Fitting a minibinder to a YbaB/EbfC family protein

How does a small protein grip a surface made mostly of leucine, isoleucine and methionine? Such side chains offer no hydrogen bonds, so a partner must match their shape and shield them from water. That is the problem at this largely helical site on a YbaB/EbfC family DNA-binding protein from a Planctomycetota bacterium. All structures and binding effects here are computational predictions, with no experimental measurement behind them.

Target: MFKNLGNIANLVKSIGQLPDRMSRLKQQMESKRICGRACEGDHQVRVEVSGLGLVHEVDISSTLLAPEHKSLVQKLTLDAINHAVTQAKALHVEAIREATHGVELPGLEKILEEMAK

Starting binder: NEEEEEIEEILERLFTVPVSFSVIAMFIPDPRLAEAAKKVLEDSKDRVKQIEKAVSESSDEDDEDAKELLELLEELEEILEKLIEMLEEELR

Structure prediction before any mutation:
Amino acid sequence: MFKNLGNIANLVKSIGQLPDRMSRLKQQMESKRICGRACEGDHQVRVEVSGLGLVHEVDISSTLLAPEHKSLVQKLTLDAINHAVTQAKALHVEAIREATHGVELPGLEKILEEMAK
Amino acid sequence: NEEEEEIEEILERLFTVPVSFSVIAMFIPDPRLAEAAKKVLEDSKDRVKQIEKAVSESSDEDDEDAKELLELLEELEEILEKLIEMLEEELR
């Protein structure tokens, strides 16, 4: 009968799923650990971040703890951090997609595509 | 009816951007984004209240479609309040 009320009811139902989904996924993201790594030979830097971007650990292999390796430590640390950040961005995009699955939010997917770059 | 189509379009605009923004703000730890998302949601909630008032004032007690719309608008307001509360928790 009133097609537009049915559409509004569907919108309400879809959006009504978001708060609980977002809360659950945010808690899952807080517990996730993302590892960024960079290596050159036996030299390694590893960075561990949560799914929400909090840095939990930095591990620099002992082979890098010599004065002649200053530039290499800096390079590998930068690369490890960027590797962790790239993975965290992808994880954030996927979490938002999962939280909004089945909810019509026109334009959101285009924004998510820009965020993943 | 054309009034219901306009309300549907208005509600889609009130919810598409503010809800998308709040979802993004929940996963990026930046208090400036959380404050901005909260303000946009509060503006959307105020607009929903204005629509509720207009529907209530323009409808008869016997209008079952208006009663259903008002119930849906109240549910939308509760959802917006929940999202605002979640952003407030992120801000502490």

The 92-residue binder meets the target with its first and third helices. Each variant is made from the running best, initially this starting design, and compared with it.

N1H+E12L+V23A+P29A scores level with the running best. In the first helix, shrinking V23 to alanine keeps contact with target M22 but gives up I96 and T100, while the new L12 only grazes target L11 and E104. Loop positions 1 and 29 lose contacts that were already faint. The trimming seems affordable in this combination, but the variant is not kept.

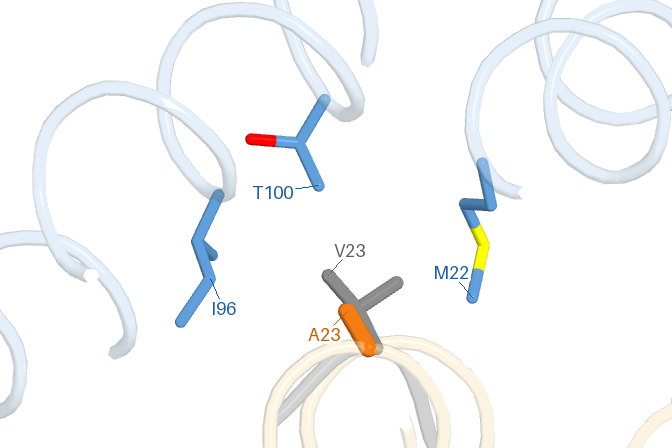
V23A beside target M22, I96 and T100, with the old side chain gray, the new one orange and target residues blue. Dashes in these pictures mark polar contacts in a single prediction; the text goes by what most predictions agree on, which may be fewer bonds.

F27V+D65E also leaves the standing unchanged. At the end of the first helix, F27 lies against target L25, K26, M29, A95 and I96; the smaller valine reaches H92 and I96, and binder P29 settles against target L52. In the third helix, E65 meets target L5 as the aspartate did. An aromatic ring appears dispensable at 27.

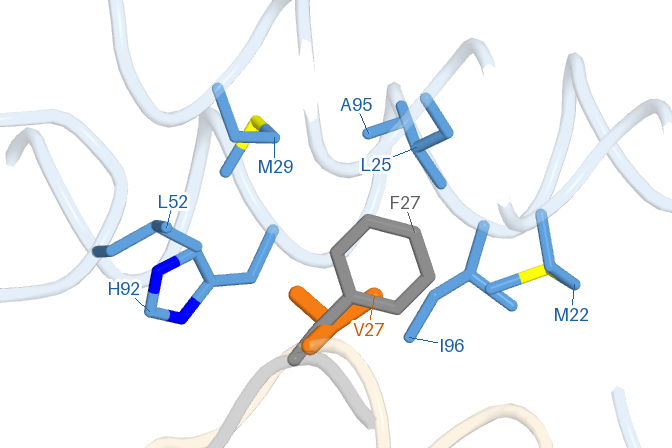
F27V with target M22, L25, M29, L52, H92, A95 and I96.

With T16L+M26D, predicted binding is much the same. Both sit in the first helix. L16 adds target L11 to the threonine's contact with P106, and D26 stays against target M22 while forming a salt bridge with K26. Binder S20 also gains a hydrogen bond to the target P106 backbone. These additions bring no net benefit, perhaps because polar groups must shed water to pair.

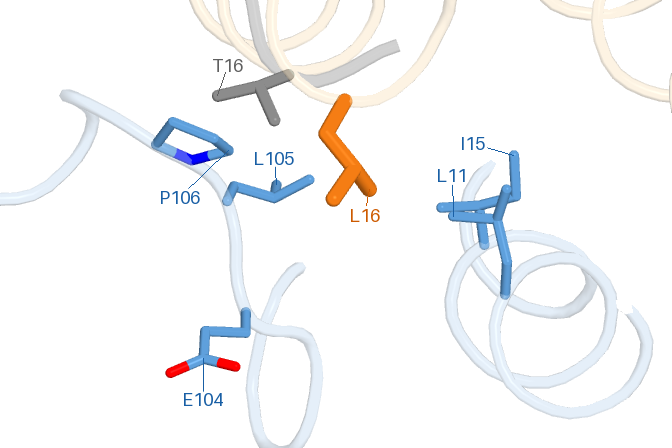
T16L with target L11, I15, E104, L105 and P106.

I24V alone neither gains nor loses ground. This first-helix isoleucine touches target L108, I111 and M115, whereas valine, one carbon shorter, retains only M115. The patch evidently tolerates a smaller nonpolar residue.

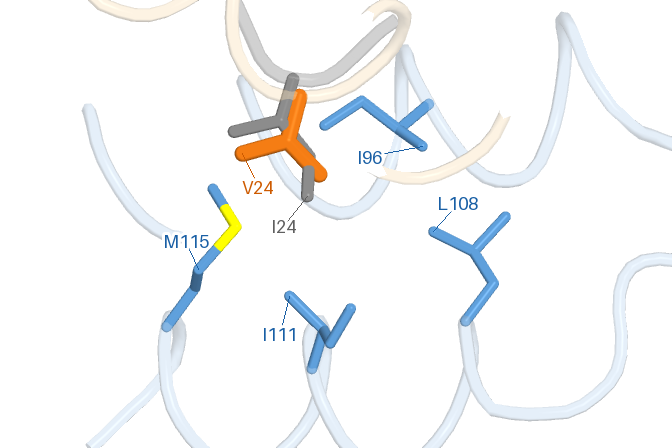
I24V with target I96, L108, I111 and M115.

E4D+L11A is expected to be a weaker binder. Early in the first helix, the shortened side chains let go of target N4 and I8, respectively. Binder E8 also loses its hydrogen bond to target N7, although binder L69 picks up F2. Uncovering the hydrophobic I8 is a plausible cost, but the two mutations cannot be separated.

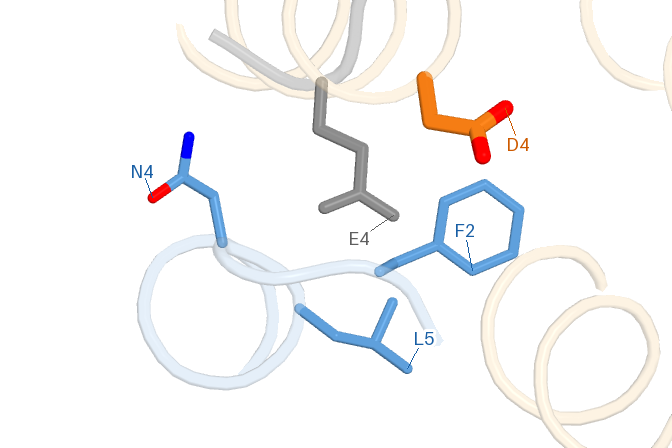
E4D with target F2, N4 and L5.

E75K scores alongside the running best. The third-helix glutamate only brushes target V12, and lysine rests against it more fully, presumably through its carbon chain. Reversing the charge here seems to matter little.

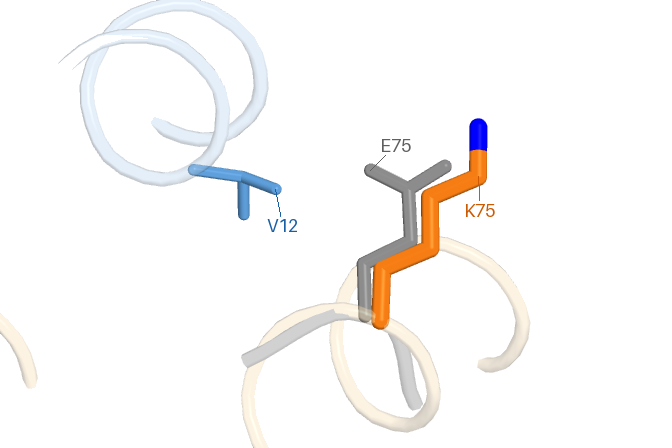
E75K beside target V12.

For N1Q, the prediction is likewise unchanged. At the binder's N-terminus, either amide merely skims target N4, so the extra length has little to act on.

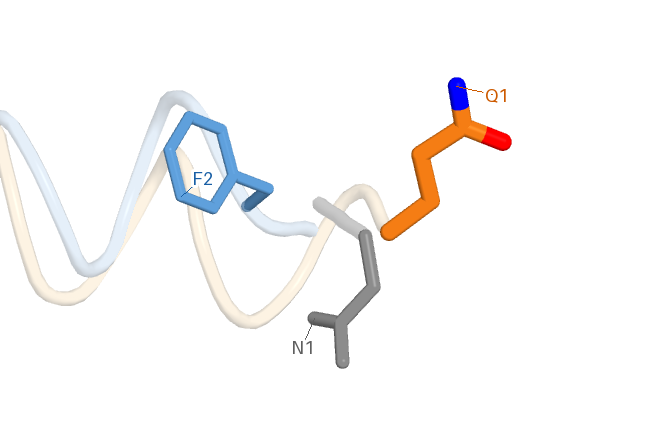
N1Q near target F2.

E8S+S20W+L69W+E75M scores below the running best. In the first helix, W20 spreads over target L105, L108 and I111, which serine hardly reached. In the third, W69 adds target F2 to L5 and I8, and M75 leans on V12. However, S8 trades the glutamate's hydrogen bond to target N7 and contact with I8 for a contact with N4, and binder D65 leaves target L5. Those losses, or the difficulty of seating two bulky rings, may outweigh the added surface.

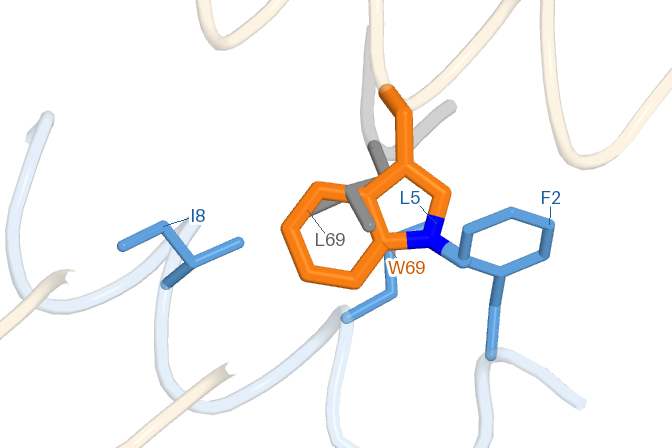
L69W with target F2, L5 and I8.

E5D+F27I is expected to be a stronger binder and becomes the running best. Near the start of the first helix, D5 forms a hydrogen bond with target N4, which the glutamate scarcely touched. I27 keeps target L25, M29 and I96, exchanging K26 and A95 for M22 and H92. Isoleucine may suit this hydrophobic cluster by being more compact than phenylalanine and reaching further than valine, though the credit could also belong to D5.

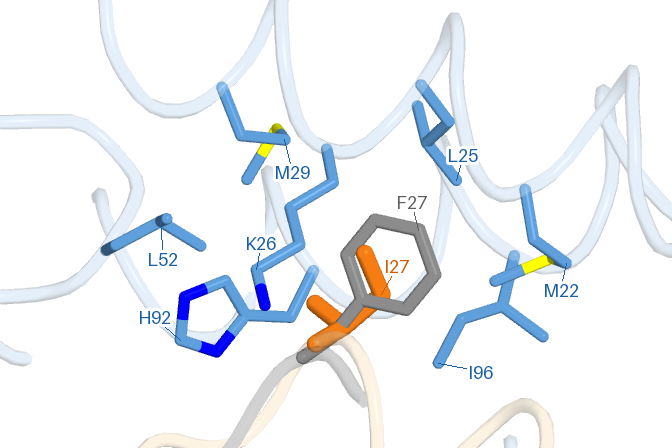
F27I with target M22, L25, K26, M29, L52, H92 and I96.

I27P+E75V falls below the new running best. Position 27 leaves its cluster and, in a shifted pose, only brushes target G51, L52, G53 and A88. The hydrogen bonds from binder D5 and E8 to target N4 and N7 disappear, while V75 stays on target V12. Proline is the likelier culprit, since it lacks the backbone NH that a helix uses for hydrogen bonding.

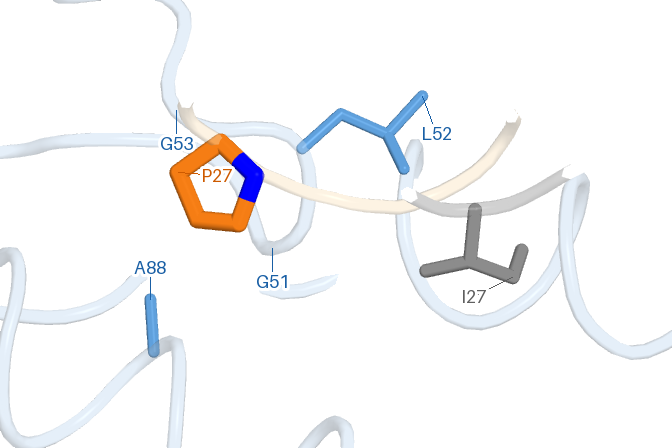
I27P with target G51, L52, G53 and A88, the old binder laid onto the new pose.

L11K+M26A+I28A+L72H scores far below the running best. Beforehand, first-helix L11 and M26 cover target I8 and M22, loop residue I28 covers M115, and third-helix L72 covers I8 and A9. The variant cannot be placed reliably on the target, so its contacts are unknown. Replacing so much hydrophobic surface with small or polar groups probably undermines the fit, with no single mutation identifiable as the cause.

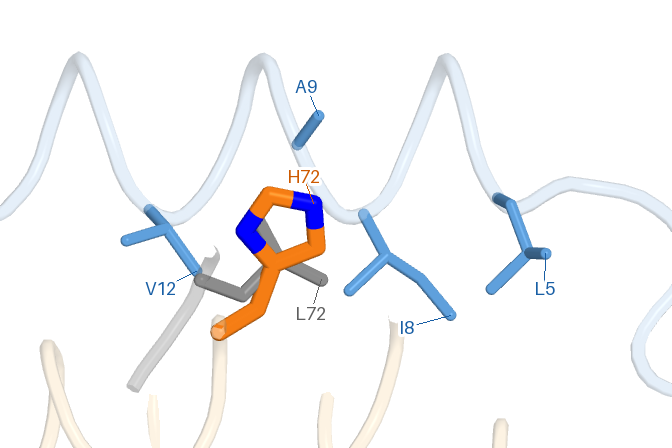
L72H with target L5, I8, A9 and V12.

E75Q makes no appreciable difference. Glutamine lies against target V12 just as glutamate does in the running best. Together with the lysine result, this suggests that position 75 is indifferent to charge.

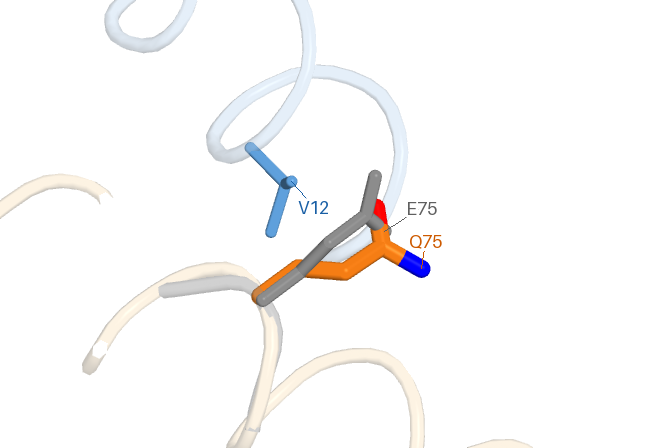
E75Q beside target V12.

E12D+I24E+K82R+M86G is expected to be a much weaker binder. E24 abandons target L108, I111 and M115, and D12 loses a faint touch on target L11. In the third helix, G86 gives up target P19, M22 and S23, while R82 loosens the lysine's hold on P19. Binder I27 and I79 also lose target M29 and P19, respectively. A carboxylate is costly to bury among nonpolar groups, and glycine both removes a side chain and destabilizes helices, so either could contribute.

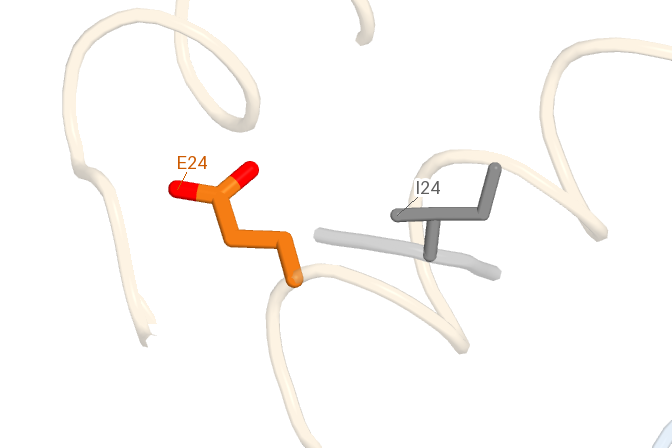
I24E, with the old binder laid onto the new pose and no target residue close enough to draw.

L83F scores above the running best and takes its place. In the third helix, leucine touches target P19, while phenylalanine spans both L18 and P19. Binder E4 and I79 lose contact with target N4 and P19, respectively, yet the balance is favorable. This single mutation earns the credit, probably because its broad ring covers more nonpolar surface.

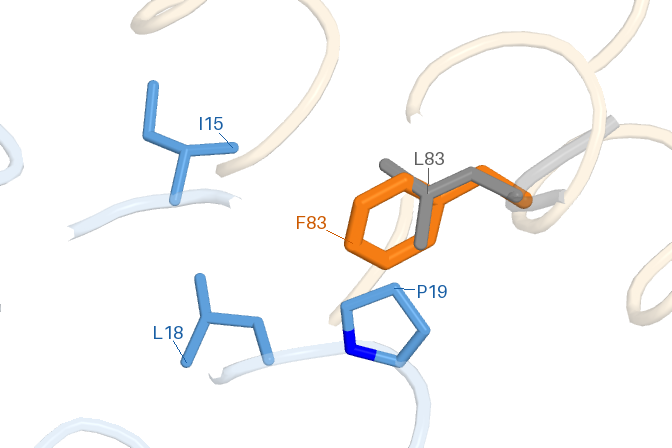
L83F with target I15, L18 and P19.

E12V comes out even with this running best. Valine sits more closely against target L11 than glutamate does, and binder T16 joins it there. Meanwhile binder E4 loses its contact with target F2 and its hydrogen bonds to the F2 and K3 backbone. The changes may simply offset each other.

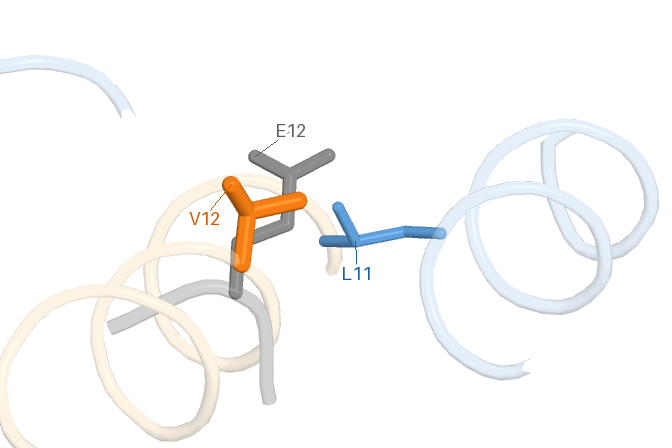
E12V beside target L11.

S20G+I24V also scores about the same. Without a side chain, G20 retains only a light touch on target L105 and L108, where serine rested on L108. V24 keeps target I111 but loses L108 and M115. Again, modest trimming on this stretch of the first helix appears tolerable.

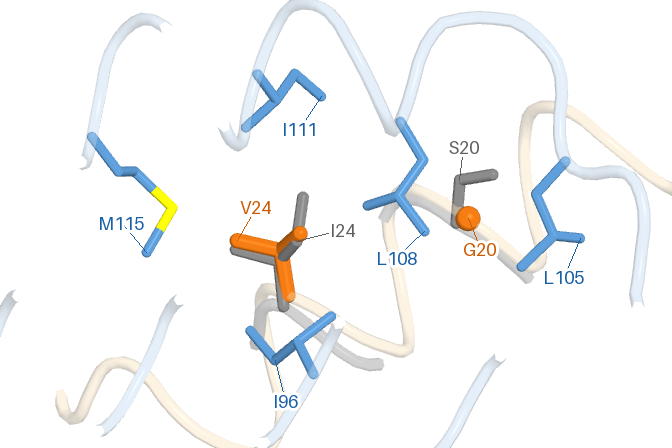
S20G+I24V with target I96, L105, L108, I111 and M115.

E4A+I10K+L69M+L76E is expected to be a stronger binder and becomes the running best. In the first helix, A4 gives up the glutamate's contacts with target F2 and K3, and position 10 stays clear of the target. In the third, M69 keeps target F2 and L5 but drops I8, and E76 largely withdraws from target V12. Binder T16 gains target L11, while binder L11 and M86 lose target I8 and M22, respectively. These contacts, mostly losses, do not explain the improvement.

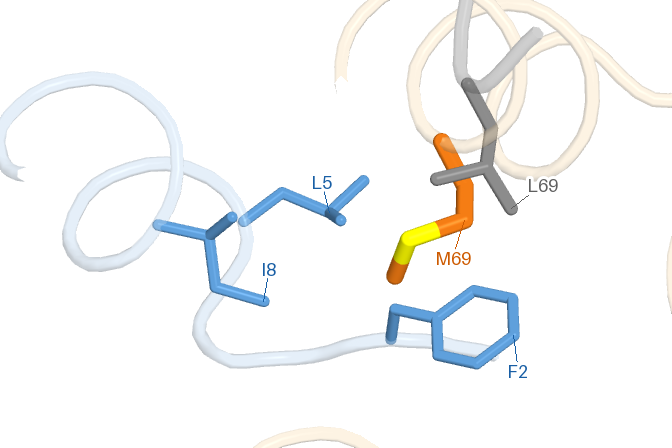
L69M with target F2, L5 and I8.

That variant is the best design overall. It carries E4A+E5D+I10K+F27I+L69M+L76E+L83F, scores far above the starting design and has a confidently predicted interface.

Final binder: NEEADEIEEKLERLFTVPVSFSVIAMIIPDPRLAEAAKKVLEDSKDRVKQIEKAVSESSDEDDEDAKEMLELLEEEEEILEKFIEMLEEELR

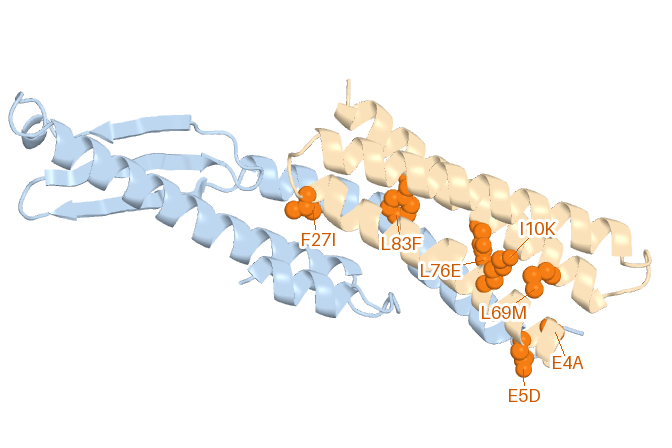
The final complex, with the target pale blue, the binder pale orange and side chains that differ from the start as orange spheres.

For this target, the predictions favor broad hydrophobic coverage from two helices. The clearest preference is phenylalanine at binder position 83, over target L18 and P19. They also favor isoleucine at 27, among target M22, L25, M29, H92 and I96, although it arrived with a second mutation. Position 24 suits isoleucine or valine facing target L108, I111 and M115. Nonpolar residues at binder 15, 19, 23, 26, 28, 69, 72, 79 and 86 fill out the modelled interface, though none was varied alone. Polar links lie at its ends, where binder E8 hydrogen-bonds to target N4 and binder E90 pairs with target K26. Binder positions 1, 12 and 75 accept varied side chains.

The predictions argue against proline at binder 27, an acid at 24, glycine at 86, paired tryptophans at 20 and 69, and stripping the hydrophobic side chains from 11, 26, 28 and 72 together. Each of these warnings comes from a combined variant, so it marks a risk without isolating a cause.